# Side-chain changes in a nanobody directed at a BIG2 domain-containing protein

Target, from a Lachnospiraceae bacterium (possibly a single domain): MKKYAALLVLSLALAGCGKETDYVKSMELDEKNITVETDDIEDVEVRVEIVGNASREVTAVSSDPSLVSVEAWEDDEEPGLSYVDLETFEGTGEAEVTITSVGKDKNDREITEKVKVTVVDTPLEDDEDEAE

Starting nanobody: EVQLVESGGGLVQAGGFLRLSCELRGSRSSAFSRAWFRQAPGKEREFVAGMRGGKYYAEFVKGRFTISRDNAKSTVYLQMSSLKPEDTAIYFCARFRLGGLYTPSDSAHYWGRGTQVTVSS

This is the structural model for those sequences.
């Protein structure tokens, strides 16, 4: 719950630093290395735990958007779950996707994780049956 | 290879309801942008509902259909209620490219084979 009453500043002073009320506790990725075919779309799952009213959002930036284009979005049913979609094109190679928490951790710092994305132009073998 | 498998179609009376399922196979990703389209005989394929960070509905079905997901099963559902004969169509599940519009020709990366929904009066 936010404290925006006329005494909101005083509430923070009385409770010490406000960092313990609203912060990002952790950010976990399901994958930090992924191989994607050209002309395809895959994703990386990101789970953010918060305390209080910190943002659960993440942002994503690609080192080479012409090779791998990215977009982060939040699941509307599972709080704290986000997806970073990876779209590939005709090129092959490697790119690095940096995923950053919008909220700050307990030390007033962003949490940052990196994903190495390798883009190949040959079909990935294990898609024929059950998912991995 | 990636496959989208639709199920849950059938024959139902007007005013009834059905739940369609769209299971993704052959991909490690359990959640992603998926949408439902439909195509009635003699008509173009049209957007029904989509799911990407939020839920989106065509105006003609708003309030009657609900899209949802079960990530453990890699499945997206379309809960259809208050069905009308005009809802009779083949319903297709599609997976979409980033930033794309919900159109049949340019944005869908994969299509399912479709499931028939028939609503009798």
């Amino acid at each position: 719950m936010k404290k925006y009453a006329a005494l909101l500043v005083l509430s923070l002073a009385l409770a010490g630093c406000g960092k313990e009320t609203d912060y990002v506790k952790s950010m976990e990725l399901d994958e930090k290395n992924i191989t994607v075919e050209t002309d395809d779309i895959e994703d990386v799952e990101v789970r953010v735990e918060i305390v209080g009213n910190a943002s659960r959002e993440v942002t994503a930036v690609s080192s080479d958007p012409s090779l791998v284009s990215v977009e982060a979005w939040e699941d509307d049913e599972e709080p704290g779950l986000s997806y970073v979609d990876l779209e590939t094109f005709e090129g092959t190679g490697e790119a690095e996707v940096t995923i950053t928490s919008v909220g700050k951790d307990k030390n007033d710092r962003e949490i940052t994780e990196k994903v190495k994305v390798t883009v190949v132009d040959t079909p990935l073998e294990d898609d024929e049956d059950e998912a991995e | 290879e990636v496959q989208l498998v639709e199920s849950g179609g059938g024959l139902v009376q007007a005013g009834g309801f059905l739940r369609l399922s769209c299971e993704l196979r052959g991909s490690r990703s359990s959640a992603f942008s998926r949408a439902w389209f439909r195509q009635a005989p003699g008509k173009e394929r049209e957007f029904v509902a989509g799911m990407r960070g939020g839920k989106y509905y065509a105006e003609f079905v708003k309030g009657r259909f609900t899209i949802s997901r079960d990530n453990a099963k890699s499945t997206v559902y379309l809960q259809m209620s208050s069905l009308k004969p005009e809802d009779t169509a083949i319903y297709f599940c599609a997976r979409f490219r980033l930033g794309g519009l919900y159109t049949p020709s340019d944005s869908a990366h994969y299509w399912g084979r479709g499931t028939q929904v028939t609503v009798s009066s």

The target site was an acidic surface formed by strand residues D40–D43, S69–E71, W73, E74, Y83 and D85–E87, with loop residues D39, D75, D76, F89 and D126. Numbering is sequential along each chain, without an antibody scheme. All structures and binding effects were computed and remain to be tested experimentally.

Each variant was compared with the reference, the best design so far. Initially this was the starting nanobody, which could not be placed reliably on the target.

## 1. G26->Y/S33->Q

Both CDR1 residues began without defined contacts. Predicted binding was essentially unchanged, and the reference stayed. Q33 packed against and hydrogen-bonded to target D85, to no evident benefit, while Y26 found no steady partner.

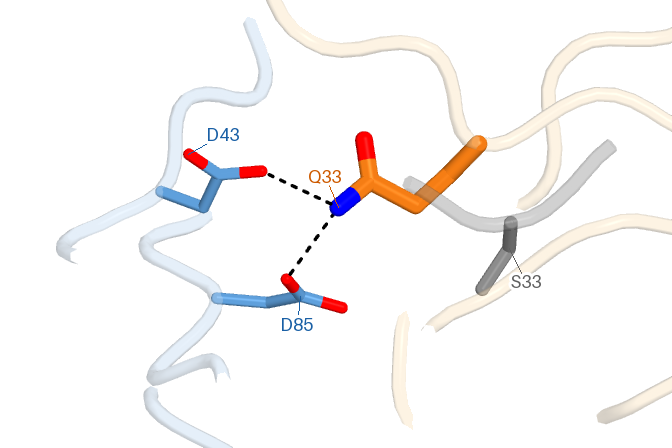
S33->Q near target D43 and D85, with the old side chain gray, the new one orange and target residues blue. The close-ups each come from a single predicted structure, whose polar contacts are dashed; the text follows the consensus of the predictions, so the two can differ.

## 2. R28->H/S33->K/R95->Q

R28 and S33 in CDR1 and R95 in CDR3 had no assignable partners. The variant ranked lower and was dropped. Its placement remained uncertain, so contacts offered no explanation, although losing arginines may be costly against an acidic target.

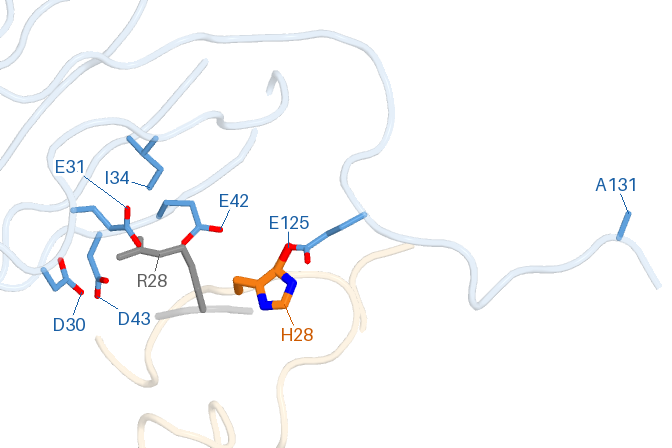
R28->H near target D30, E31, I34, E42, D43, E125 and A131.

## 3. F96->L/L98->V

These CDR3 residues also lacked defined contacts. The variant was predicted to bind more tightly and became the reference. It adopted a defined pose, with V98 packed against target S69, V70, E71, D85 and E87 and its backbone hydrogen-bonded to E87. L96 only grazed target I41. Compact, β-branched valine may fit well against these strands, but neither change was tested alone.

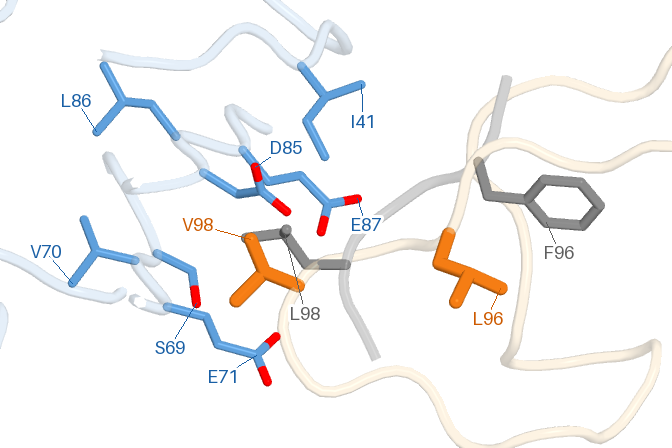
L98->V and F96->L with target I41, S69–E71 and D85–E87.

## 4. A31->M/R52->W/G99->K

A31 in CDR1 brushed target D43, R52 in CDR2 formed a salt bridge with E71 and packed on W73, and the G99 backbone in CDR3 hydrogen-bonded to E71. Predicted binding was greatly reduced, and the variant was discarded. No reliable pose remained. Tryptophan cannot form the salt bridge, and the larger residues at 31 and 99 may have added crowding.

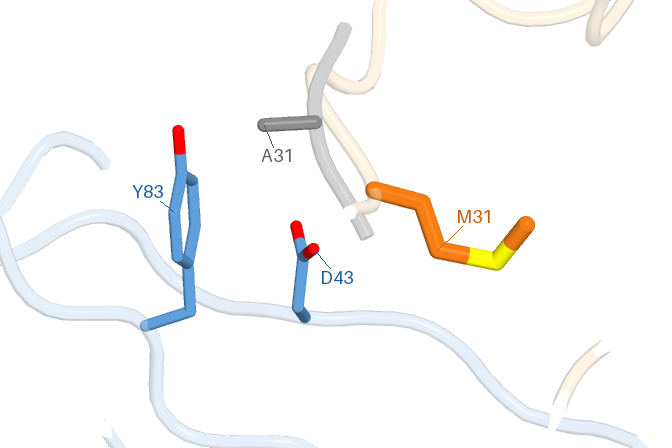
A31->M, overlaid on the reference pose, near target D43 and Y83.

## 5. R52->K/V98->N

R52 engaged target E71 and W73, while V98 lay against S69–E71, D85 and E87. This pair came out far behind in the prediction and was not kept. The pose became uncertain. Lysine retains the charge but lacks arginine's flat guanidinium group, and asparagine makes a nonpolar contact polar; either could have been responsible.

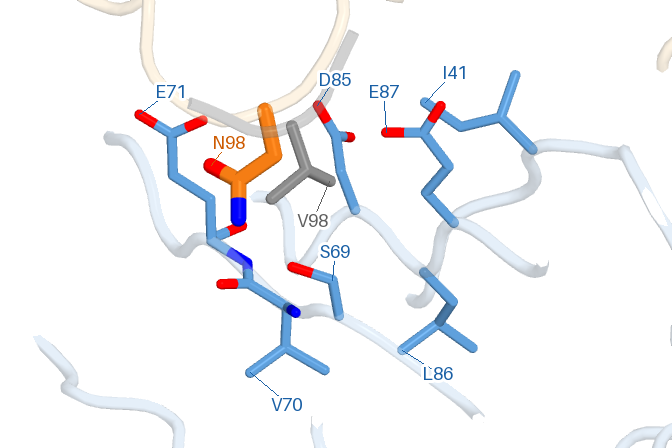
V98->N, overlaid on the reference pose, with target I41, S69–E71 and D85–E87.

## 6. R52->T

Only R52, the partner of target E71 and W73, was changed. The change was predicted to be strongly deleterious and was rejected. Losing this arginine alone left no dependable pose, probably because threonine has neither the charge to pair with E71 nor the reach to cover W73. Its loss might also account for variants 4 and 5.

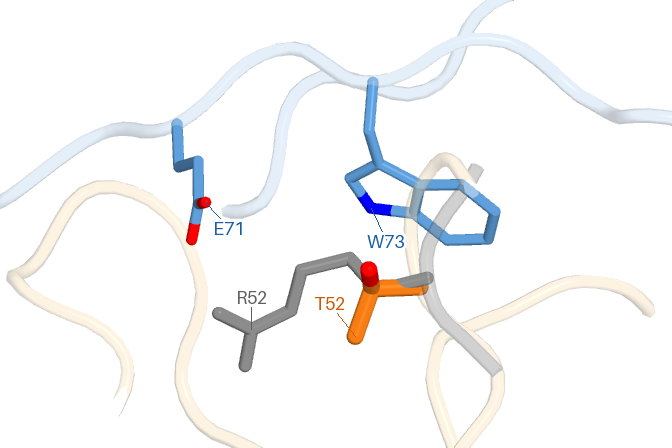
R52->T, overlaid on the reference pose, with target E71 and W73.

## 7. S29->Q/A108->Y/Y110->V

S29 in CDR1 hydrogen-bonded to target D43; A108 and Y110 in CDR3 had no steady contacts. The variant ranked higher, and all three changes were carried forward. Q29 packed on D43 and hydrogen-bonded to D85 and, through its backbone, to E42. Y108 and V110 stayed off the target but could have influenced loop shape, so the gain could not be assigned to Q29.

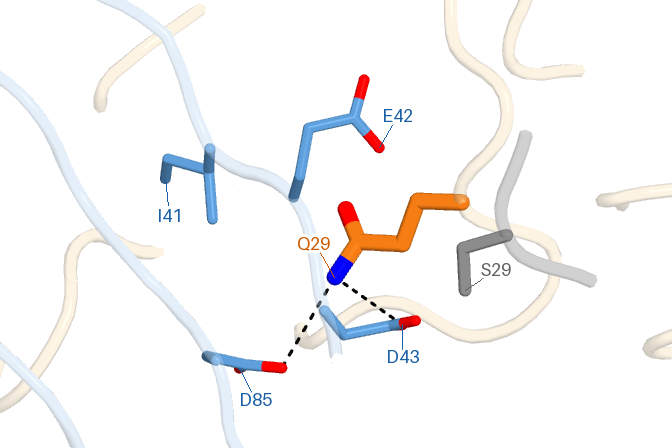
S29->Q with target I41, E42, D43 and D85.

## 8. Q29->F

Q29 contacted target E42, D43 and D85. With phenylalanine, the nanobody was predicted to bind more weakly, and Q29 was retained. F29 made no steady contact, plausibly because a bulky nonpolar ring suits these carboxylates poorly. Binder K55 gained a salt bridge to target E77, but the R95–D40 salt bridge, R97–E87 packing and H109–D39 backbone hydrogen bond were lost (binder residues first).

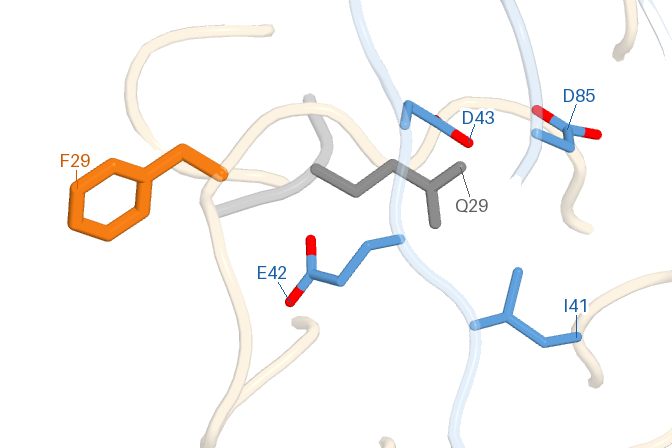
Q29->F with target I41, E42, D43 and D85.

## 9. Y56->E/Y102->F

Neither Y56 in CDR2 nor Y102 in CDR3 touched the target consistently. Predicted binding was improved, making this the reference. The new residues also lacked steady contacts, although binder S27 gained a hydrogen bond to the target I41 backbone. Any effect was presumably indirect.

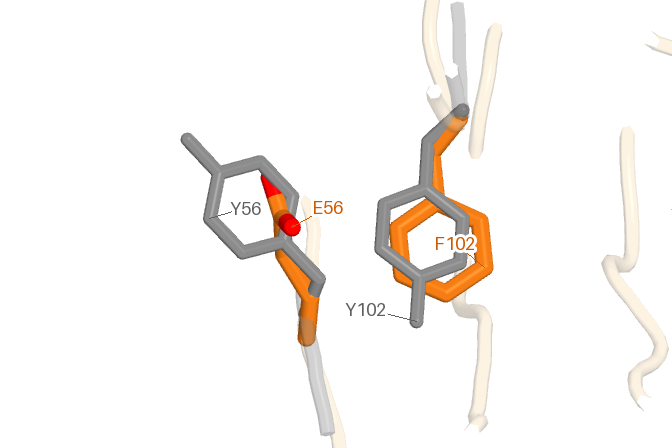
Y56->E and Y102->F, with no target residue close enough to show.

## 10. S27->K/K55->G

S27 in CDR1 hydrogen-bonded to target D40 and the I41 backbone, while K55 in CDR2 grazed D76. The variant came out behind in the prediction and was set aside. K27 kept the I41 bond, formed salt bridges with D40 and E42, and packed on E42. G55 had no steady partner, and binder Q29 and R52 stopped packing on D43 and E71, respectively. The new salt bridges apparently did not offset these losses or the added flexibility of glycine.

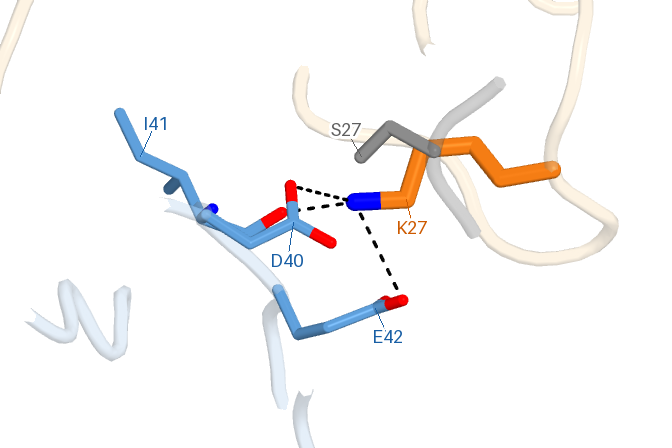
S27->K with target D40, I41 and E42.

## 11. R28->E/K55->H

R28 hydrogen-bonded to the target T35 backbone, and K55 lightly touched D76. The variant ranked far lower, leaving the reference in place. It had no reliable pose. Together the changes made the nanobody more negative, which probably disfavored approach to the acidic site.

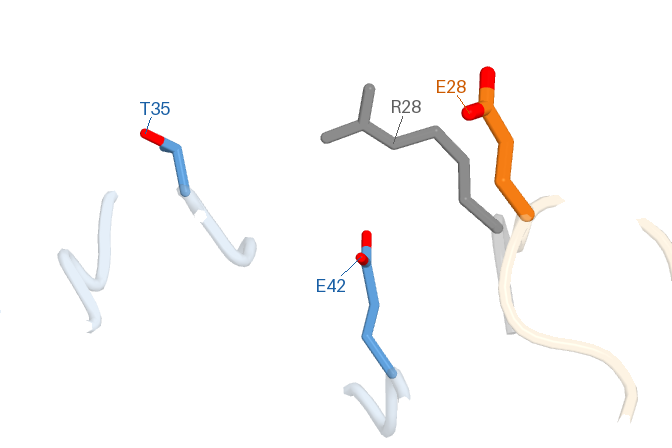
R28->E, overlaid on the reference pose, near target T35 and E42.

## 12. G99->A

G99 bonded to target E71 through its backbone. Alanine was predicted to be deleterious and was not adopted. The hydrogen bond survived, so the contacts did not explain the loss. The methyl group may have crowded the loop or restricted a backbone shape accessible to glycine.

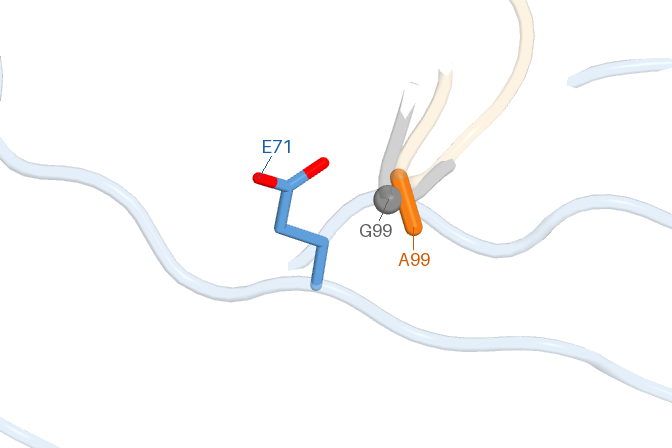
G99->A beside target E71.

## 13. Q29->S

In the current reference, Q29 packed on target I41, E42 and D43. Restoring serine came out ahead in the prediction and was carried forward. S29 hydrogen-bonded to E42 and the I41 backbone, the binder S30 backbone bonded to E42, and A31 packed on I41 and E42. The S27–I41 bond and the packing of binder R52 on E71 and R69 on W73 were lost. A small polar residue probably let CDR1 settle closer, suggesting that variant 7 owed its gain to the CDR3 changes.

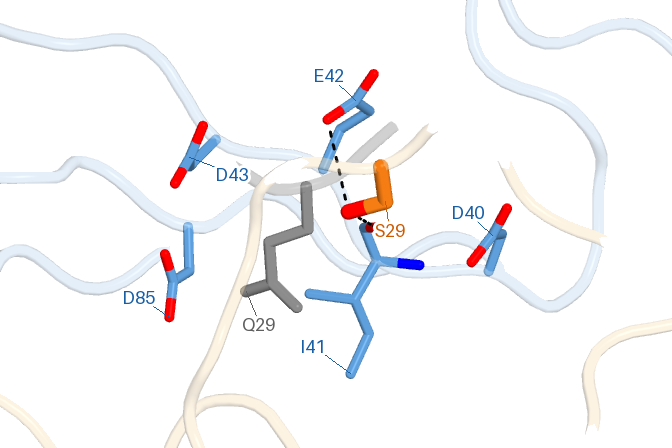
Q29->S with target D40–D43 and D85.

## 14. R28->N/V98->R

R28 now only skimmed target E42 and D126, whereas V98 still lay against S69–E71, D85 and E87. The variant was predicted to bind much more weakly and was discarded. Its pose was undefined. Despite the nearby acids, arginine may be too large for position 98, although losing R28 could also have contributed.

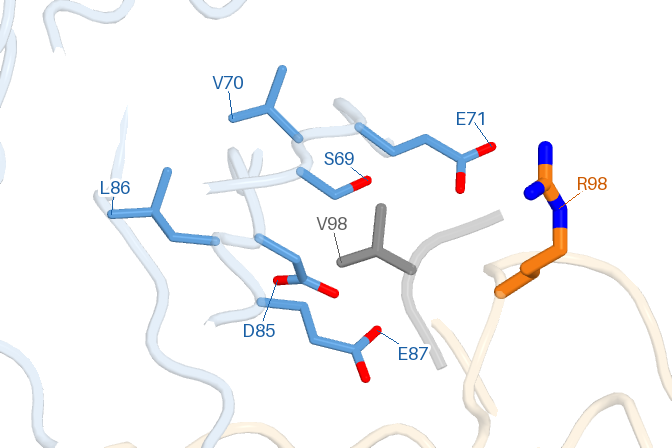
V98->R, overlaid on the reference pose, with target S69–E71 and D85–E87.

## 15. G54->L/G99->A

G54 in CDR2 brushed target D76, and the G99 backbone bonded to E71. Predicted binding was sharply reduced, and the reference stood. A99 kept its bond, L54 found no steady partner, and hydrogen bonds from binder S27, S29 and S30 to target D40, I41 and E42 were lost. The drop exceeded that for G99->A alone, hinting that leucine added a penalty, though the references differed.

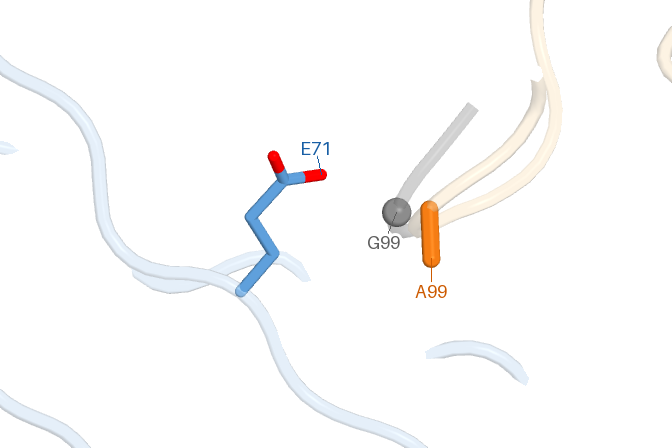
G99->A beside target E71.

## Final design and what the target favors

Variant 13 was the best overall: EVQLVESGGGLVQAGGFLRLSCELRGSRSSAFSRAWFRQAPGKEREFVAGMRGGKEYAEFVKGRFTISRDNAKSTVYLQMSSLKPEDTAIYFCARLRVGGLFTPSDSYHVWGRGTQVTVSS

It carried Y56->E/F96->L/L98->V/Y102->F/A108->Y/Y110->V and ranked far above the start, with a moderately confident predicted interface.

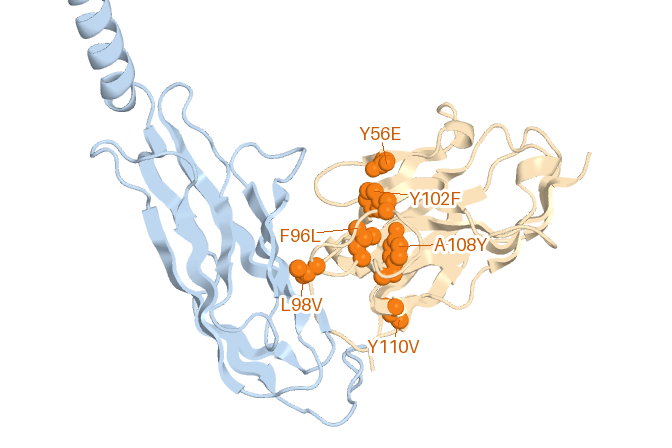
The final complex, with the target pale blue, the binder pale orange and side chains differing from the start as orange spheres.

The predictions favored arginine at binder position 52, engaging target E71 and W73; compact valine at 98, against S69–E71, D85 and E87; glycine at 99; and small, polar serine at 29, beside I41 and E42. Binder S27 and S30 added hydrogen bonds along D40–D43, and H109 bonded to D39. Binder R69, R95 and R97 paired with D75, D40 and E87, respectively, although none was changed alone.

The predictions argued against replacing R52 or G99 and against a bulky ring at 29. Less certainly, since these changes came in combinations, they disfavored polar or long residues at 98, bulk at 54, and loss of the positive charges at 28 and 55. Extra salt bridges alone did not guarantee better predicted binding: this acidic surface appeared to need well-placed arginines alongside residues small enough for the loops to lie close.